# Nanobody mutations against a Gilliamella HigA antidote protein

The target is the HigA family addiction module antidote protein from Gilliamella.

Target sequence: MIIGAFMEMFNPSHPGEILLDEVLPNTLNMTITDFAKHLGFSRETISRVLHGKAPISPTLAWRLELAGISTARMWLSLQSQYDLWQIKHKSNQPEIIRLVPCIDEDEDILRIAEDRLRNPGKIIEVNVDDL

Starting nanobody, numbered sequentially along the chain: QVKLQQSGGGLVQPGGSLRLSCAASESLSDLFIMGWYRQAPGNQRELVATILNPSITNYADSVKGRFTISRDNAKNTVYLQMNNLEPGDTAVYYCNLKLLGGSRKLEDYWGQGTQVTVSS

In silico complex, binder last:
Amino acid sequence: MIIGAFMEMFNPSHPGEILLDEVLPNTLNMTITDFAKHLGFSRETISRVLHGKAPISPTLAWRLELAGISTARMWLSLQSQYDLWQIKHKSNQPEIIRLVPCIDEDEDILRIAEDRLRNPGKIIEVNVDDL
Amino acid sequence: QVKLQQSGGGLVQPGGSLRLSCAASESLSDLFIMGWYRQAPGNQRELVATILNPSITNYADSVKGRFTISRDNAKNTVYLQMNNLEPGDTAVYYCNLKLLGGSRKLEDYWGQGTQVTVSS
């Protein structure tokens, strides 16, 4: 069983906020300044991530892993899930037309094929829209 | 749902040792923090030790050098080795797991508790 980053999340927190609210206070006992210095970033850069104002970059995710804070893959997955949730729940999105047929059309195609086998010569006329 | 099963504890003389165990019911492969908290009567529950996967540890000042938290990933088990015990270590010890849930923050799971008594 897989728990965590590989499950589909509902309304996920920004992963920087998980670092700020859960990881730092429970395990690391570091100020934001000290944490940033350890990772080789400016305090401002890390503060923006921790407050959900900037994404966890691949560089930051890798340095978190090097510091022993889970894995880069996990942090990037969490960031991706957050970003996707935000995009899916934006207002005023463009209309994107599906490029492949619906599953229900596949059922219709199978029914039409069965009719063609029984009644050669008429099936094409019935299903012009499906072909 | 994850369940935590604790074992160990008991009565020991000052200067003695005990080892506490806490087994998680499921394999843990993502972000998690496991640890031990303790509560003496009339007091708030306090942190003793934590381990962040894979290996970052943190200890309360009162137990540094005497207690060691460790993890056996193959058994999904965390251990607290308690050496040089003092009467002030007498408490109910609780295993804790903070695990990334389905939506947002780390979710807390607690073991049932085990009594540790240090008395001559």
């Amino acid at each position: 069983m897989i728990i965590g980053a590989f499950m589909e999340m509902f309304n996920p927190s920004h992963p920087g906020e998980i670092l700020l609210d859960e990881v730092l206070p429970n395990t690391l006992n570091m100020t934001i300044t000290d944490f940033a210095k350890h990772l080789g970033f400016s305090r401002e850069t890390i503060s923006r991530v921790l407050h959900g104002k900037a994404p966890i970059s691949p560089t930051l995710a890798w340095r978190l892993e090097l510091a022993g804070i889970s894995t880069a893959r996990m942090w990037l997955s969490l960031q991706s899930q957050y970003d996707l949730w935000q995009i899916k729940h934006k207002s005023n999105q463009p209309e994107i037309i599906r490029l492949v047929p619906c599953i229900d059309e596949d059922e219709d195609i199978l029914r039409i094929a069965e009719d063609r086998l029984r009644n050669p010569g008429k099936i094409i006329e019935v299903n012009v829209d499906d072909l | 749902q994850v369940k935590l099963q604790q074992s160990g504890g008991g009565l020991v003389q000052p200067g003695g040792s005990l080892r506490l165990s806490c087994a998680a019911s499921e394999s843990l492969s993502d972000l998690f923090i496991m640890g031990w908290y303790r509560q003496a009567p009339g007091n708030q529950r306090e942190l003793v030790a934590t381990i962040l996967n894979p290996s970052i540890t943190n200890y309360a000042d009162s137990v540094k050098g005497r207690f060691t938290i460790s993890r056996d990933n193959a058994k999904n088990t965390v251990y607290l080795q308690m050496n040089n015990l003092e009467p002030g270590d007498t408490a109910v010890y609780y295993c804790n797991l903070k695990l990334l849930g389905g939506s947002r923050k780390l979710e807390d799971y607690w073991g049932q508790g085990t009594q540790v008594t240090v008395s001559s």

Every structure and effect on binding below was computed from a predicted complex, and none was measured.

## The three binding loops

Under I33->F + L100->I, predicted binding was far worse than for the starting design, the first incumbent. In CDR1, I33 had grazed target E22, V23, N26 and T27, while L100 in CDR3 had rested on target M9 and L78. The mutant could not be placed reliably, so neither the added ring nor the shifted branch could be singled out.

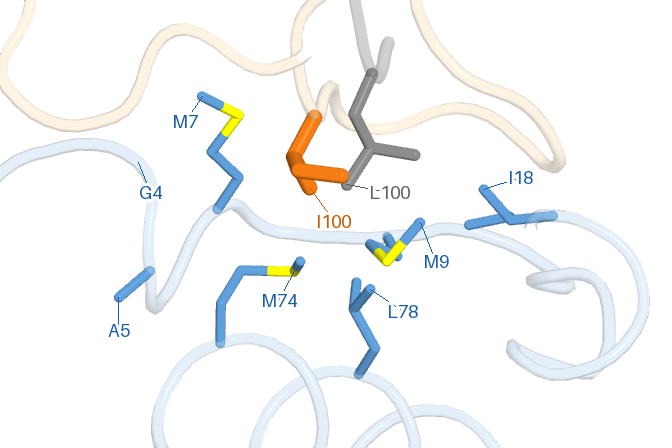
L100->I near target M9, M74 and L78, with the old side chain gray, the new one orange and target residues blue. These views use one predicted model apiece and draw its polar contacts as dashes; the description keeps to bonds found in a majority of the models.

Against the incumbent, N53->V + P54->L + L99->I likely lost on binding by a wide margin. In CDR2, N53 had shared a backbone hydrogen bond with target S70, and P54 had brushed target G68 and S70. Binder L99 had no stable contact. No dependable complex emerged, perhaps because a branched valine and the loss of proline reshaped the loop.

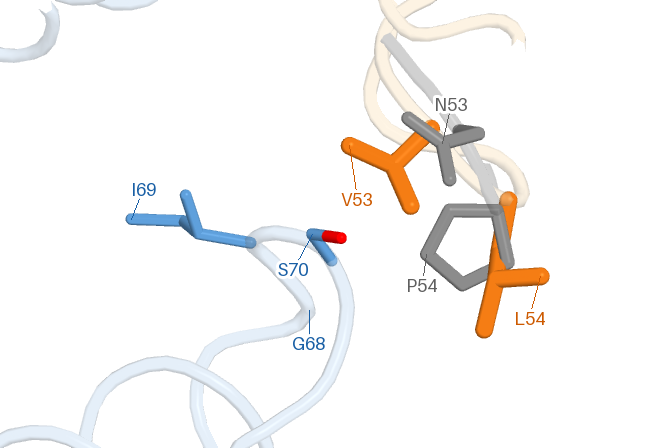
N53->V + P54->L near target G68, I69 and S70, with the mutant overlaid on the earlier pose.

Due to E26->D + P54->Y + L106->F, the modelled interaction was undermined. Binder E26 and P54 had been marginal contacts, whereas L106 in CDR3 had sat against target I18 and E22. An aromatic ring may have fitted there less well than leucine, but the mutant's placement was too uncertain to tell.

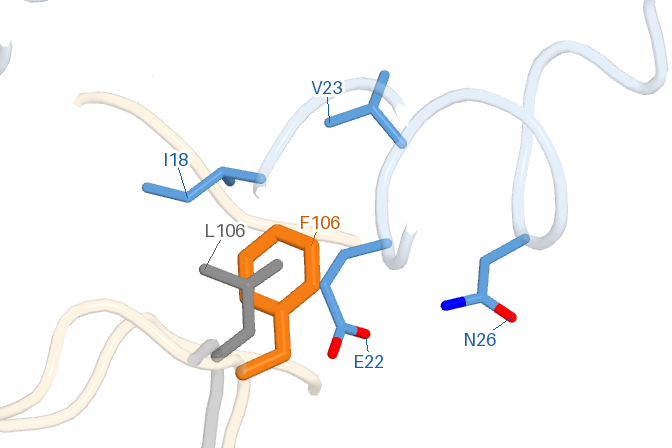
L106->F beside target I18, E22, V23 and N26.

## The CDR3 tip and the CDR2 hydrogen bonds

Under L28->T + G102->F, predicted binding was better, and this mutant became the incumbent. Binder position 28 had no lasting contact before or after. G102 had only skimmed target M9 and F10, and phenylalanine now lay against both, plausibly covering hydrophobic surface that glycine could not. Elsewhere, binder K98 gained a salt bridge to target E22, and binder N58 reached target N26. Neither mutation was tested alone.

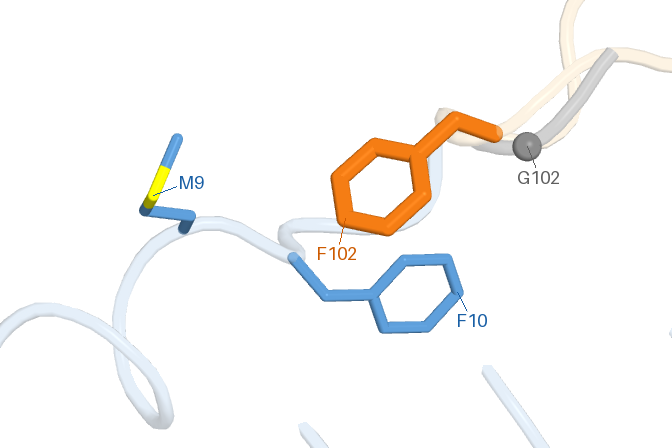
G102->F beside target M9 and F10.

Against the incumbent, T50->V + L100->Q + L106->V likely lost heavily on binding. Valine removed the hydroxyl from T50, which had hydrogen-bonded to the backbone of target N26. Glutamine made the position facing target L78 polar, and V106 offered less reach toward target I18 and E22. Any of these could explain why no trustworthy pose was found.

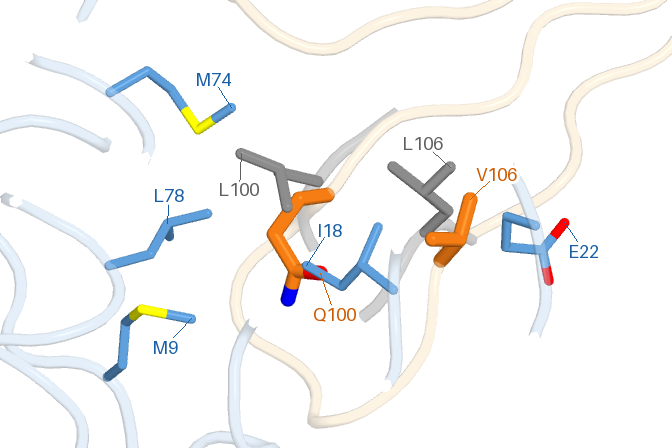
L100->Q + L106->V among target M9, I18, E22, M74 and L78.

Due to T50->Q + N53->H, the predicted interaction was severely undermined, leaving no well-defined complex. In the incumbent, these CDR2 residues had hydrogen-bonded to the target backbone at N26 and G68, respectively. Both replacements could still form hydrogen bonds, which suggested that length and geometry mattered as well as polarity.

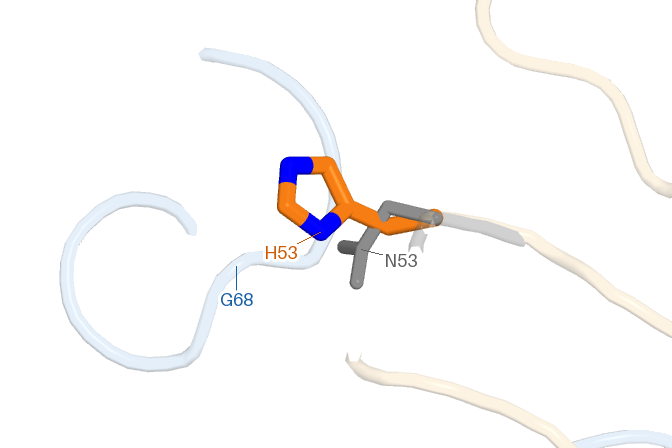
N53->H near target G68, with the mutant overlaid on the earlier pose.

## CDR1 and the flanking CDR3 positions

Under D30->Q + L106->Y, computed binding was much worse. D30 in CDR1 had leaned on target M74, and L106 on target I18 and E22. The mutant lost a negative charge and gained a bulky ring, and its uncertain placement left the cause open.

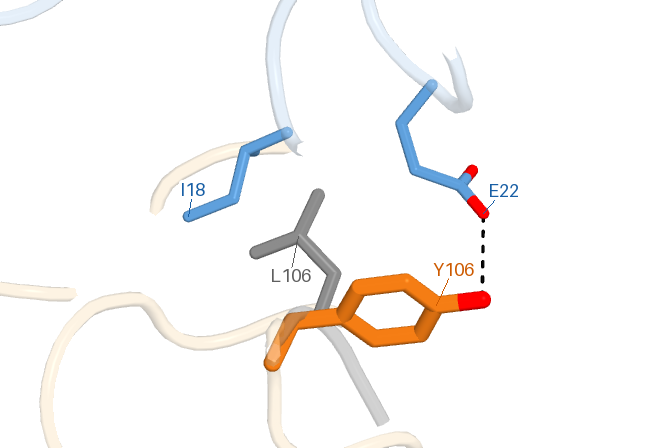
L106->Y beside target I18 and E22.

Against the incumbent, L31->F + F32->N likely won on binding by a wide margin, and both mutations were carried forward. L31 had contacted target S70, M74 and W75. F31 kept S70 and M74 and exchanged W75 for I18, so its ring may have bridged this largely hydrophobic patch better. Binder position 32 had no persistent contact in either form, though an indirect contribution remained possible.

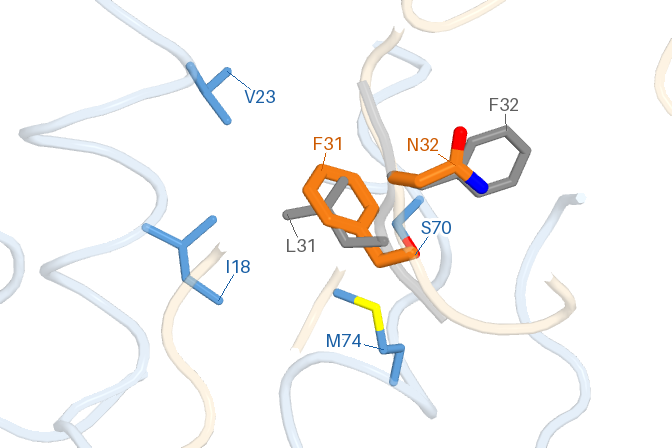
L31->F + F32->N near target I18, V23, S70 and M74, with the old binder overlaid on the new pose.

Due to S29->Y + F102->L, the modelled interaction was essentially undisturbed, and the incumbent stayed. Binder position 29 made no regular contact either way, while L102 gave up the contact F102 had with target F10. That contact therefore seemed dispensable in this background, unless the tyrosine compensated indirectly.

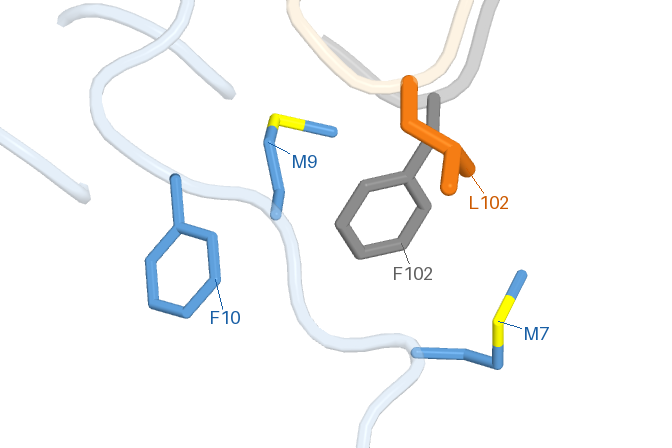
F102->L near target M7, M9 and F10.

Under F31->P + K105->A + L106->Y, predicted binding was far worse, with no credible pose. Proline removed the ring facing target I18, S70 and M74 and constrained the CDR1 backbone. Alanine shortened the side chain that had met target S13, and tyrosine again replaced the leucine beside target I18 and E22. Their effects could not be separated.

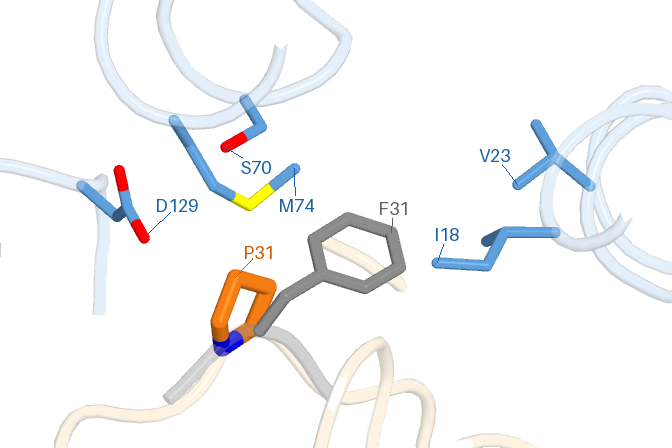
F31->P near target I18, S70 and M74, with the mutant overlaid on the earlier pose.

Against the incumbent, F31->L + L106->D likely lost badly on binding, and its position on the target was unresolved. Leucine at 31 had supported a complex in earlier designs, making aspartate the stronger suspect. It would have put a negative charge beside hydrophobic I18 and acidic E22 of the target.

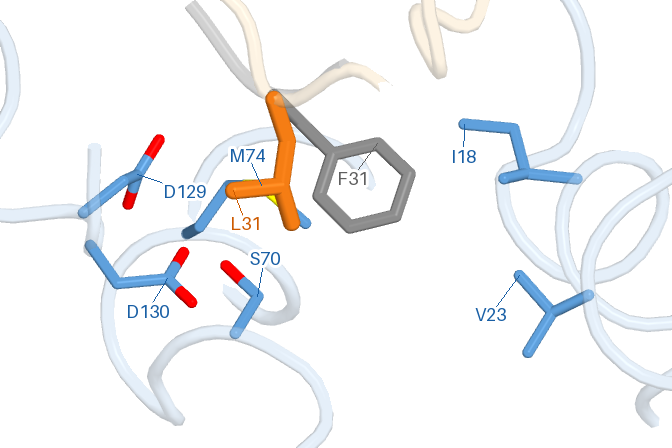
F31->L near target I18, S70 and M74, with the mutant overlaid on the earlier pose.

## Nonpolar contacts and the strand along target S13

Due to L52->P + I56->L, the computed interaction was badly undermined. In CDR2, L52 had nestled against target I69, and I56 against target L28 and G68. No reliable pose remained. Proline may have distorted the backbone leading into N53, or leucine's different branching may have spoiled the fit at 56.

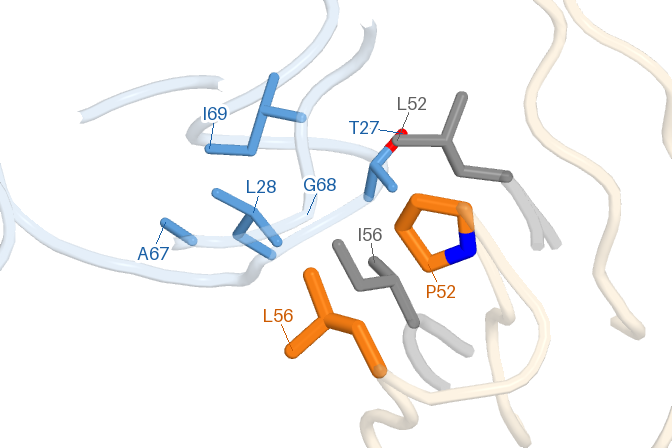
L52->P + I56->L beside target T27, L28, G68 and I69.

Under K98->R + S103->E + R104->F, predicted binding was much worse, and the mutant had no convincing placement. In CDR3, K98 had formed a salt bridge with target E22, and S103 a backbone hydrogen bond with target S13. R104 had lain along target P12 and L78 and hydrogen-bonded to Q81. Arginine preserved the charge at 98, so the lost polar group at 104 or the larger, acidic residue at 103 seemed likelier causes.

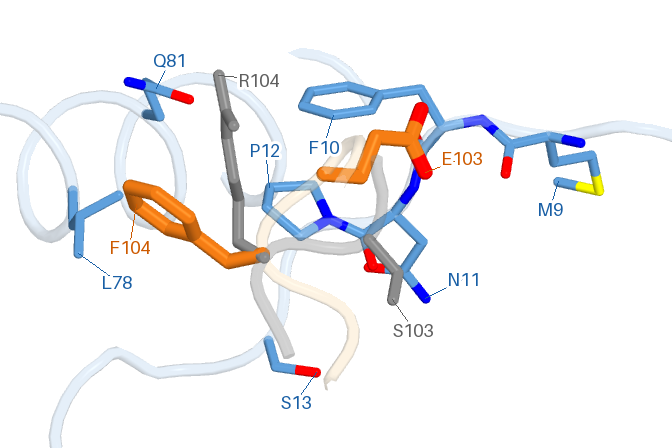
S103->E + R104->F near target P12, S13, L78 and Q81, with the mutant overlaid on the earlier pose.

Against the incumbent, F31->Y + L52->F + S103->T likely lost heavily on binding. These added a hydroxyl near target I18 and M74, a ring near target I69, and a branch beside the backbone bond to target S13. Crowding at any of them was plausible, but the complex was too uncertain to locate it.

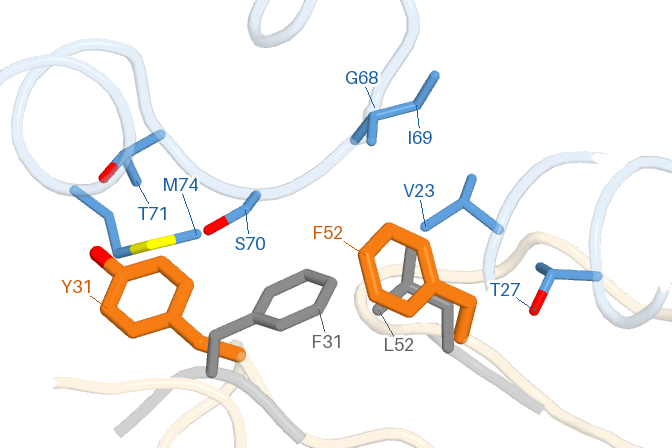
F31->Y + L52->F near target V23, T27, I69, S70 and M74.

Due to F31->M + K105->S, the predicted interaction was strongly undermined. M31 kept target S70 and M74 but lost I18, and S105 lost lysine's contact with target S13. Neighboring binder R104 also came away from target P12 and L78. Both the CDR1 and CDR3 contacts thus appeared to loosen.

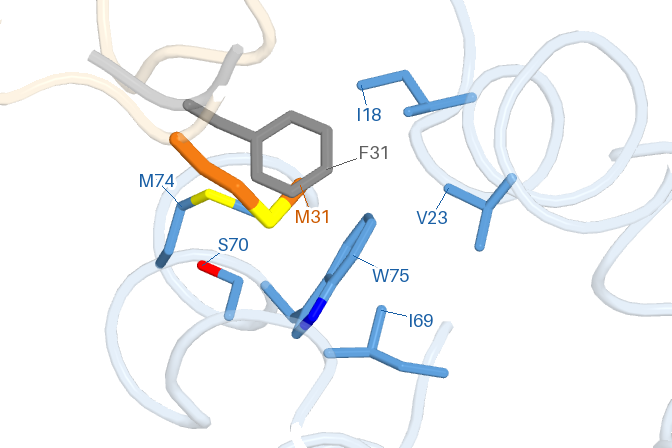
F31->M among target I18, S70, M74 and W75.

Under S103->G + R104->N + K105->R, predicted binding was better, and the mutant became the incumbent. G103 retained the backbone bond to target S13. N104 gave up the bond to target Q81, but stayed against P12 and L78 and hydrogen-bonded to the backbones of S13 and L78. R105 added hydrogen bonds to target S13 and the N11 backbone.

Binder L100 also gained target M74, while binder L52 slipped from target I69 and the salt bridge between binder K98 and target E22 disappeared. The richer hydrogen bonding may have outweighed those losses, although no single mutation could be credited.

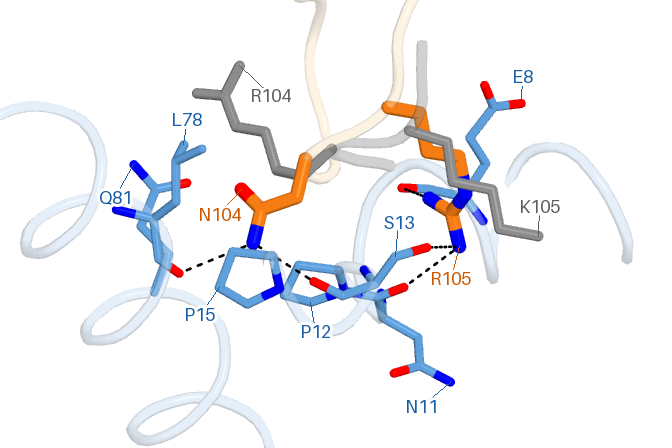
R104->N + K105->R near target N11, P12, S13, L78 and Q81.

Against the incumbent, I33->K + R105->N likely lost by a wide margin on binding, with no settled pose. Lysine brought a charge where I33 had rested on target T27. Asparagine was probably too short to reproduce the bonds from R105 to target N11 and S13, though either change could have been responsible.

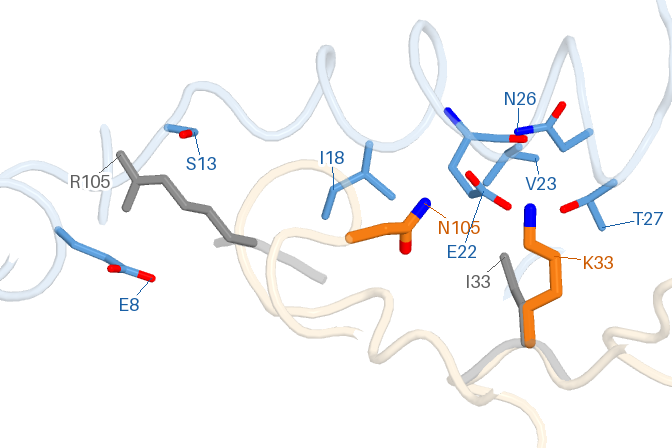
I33->K + R105->N near target S13, E22 and T27, with the mutant overlaid on the earlier pose.

Due to L52->F + I56->V, the modelled interaction was undermined. F52 made firmer contact with target T27 and I69 than leucine had, and binder F31 and I33 gained target I18 and E22, respectively. However, V56 only grazed target T27 and L28, where I56 had fitted against L28 and G68. That loss may have outweighed the added contacts.

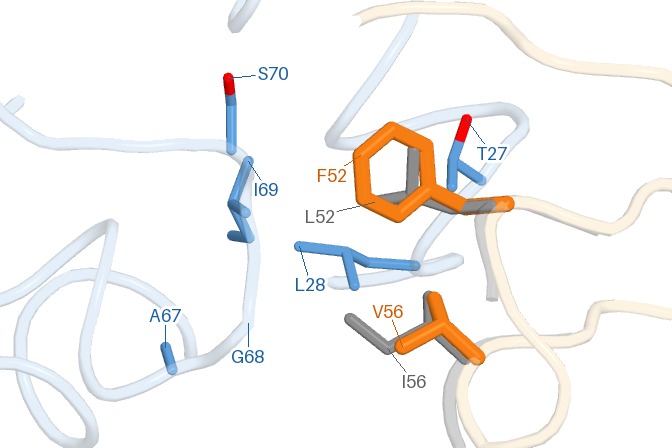
L52->F + I56->V beside target T27, L28, G68 and I69.

## The assembled interface

The best design carried L28->T + L31->F + F32->N + G102->F + S103->G + R104->N + K105->R. Its interface was modelled confidently, and its predicted binding was far better than the start's.

Final sequence: QVKLQQSGGGLVQPGGSLRLSCAASESTSDFNIMGWYRQAPGNQRELVATILNPSITNYADSVKGRFTISRDNAKNTVYLQMNNLEPGDTAVYYCNLKLLGFGNRLEDYWGQGTQVTVSS

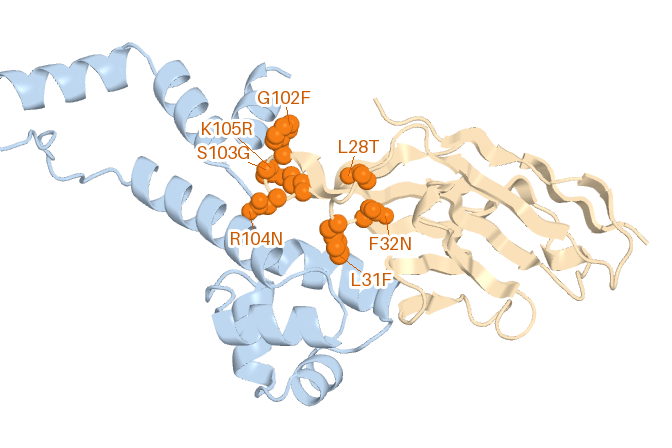
The whole final complex, with the target pale blue, the binder pale orange and side chains that differ from the start as orange spheres.

The predictions favored nonpolar side chains of particular shapes: F31 against target S70 and M74, I33 against T27, I56 against L28 and G68, L100 against M74 and L78, and L106 against I18 and E22. They also favored polar groups that reached the target backbone: T50 and N58 at N26, N53 at G68, N104 at S13 and L78, and the long R105 at N11. Binder G103 held target S13 through its backbone, and K98 stayed beside target E22, although the salt bridge appeared dispensable. The aromatic ring at binder position 102 also seemed optional.

Mutations always came in combination, so the cautions applied to groups of changes. Every mutant that replaced L106, whether with an aromatic, smaller or acidic residue, was predicted to bind worse. So was every mutant that replaced F31 or altered I33, T50, N53, I56 or L100. The predictions favored preserving those shapes and avoiding prolines at 31 and 52, larger residues at 103 and short side chains at 105.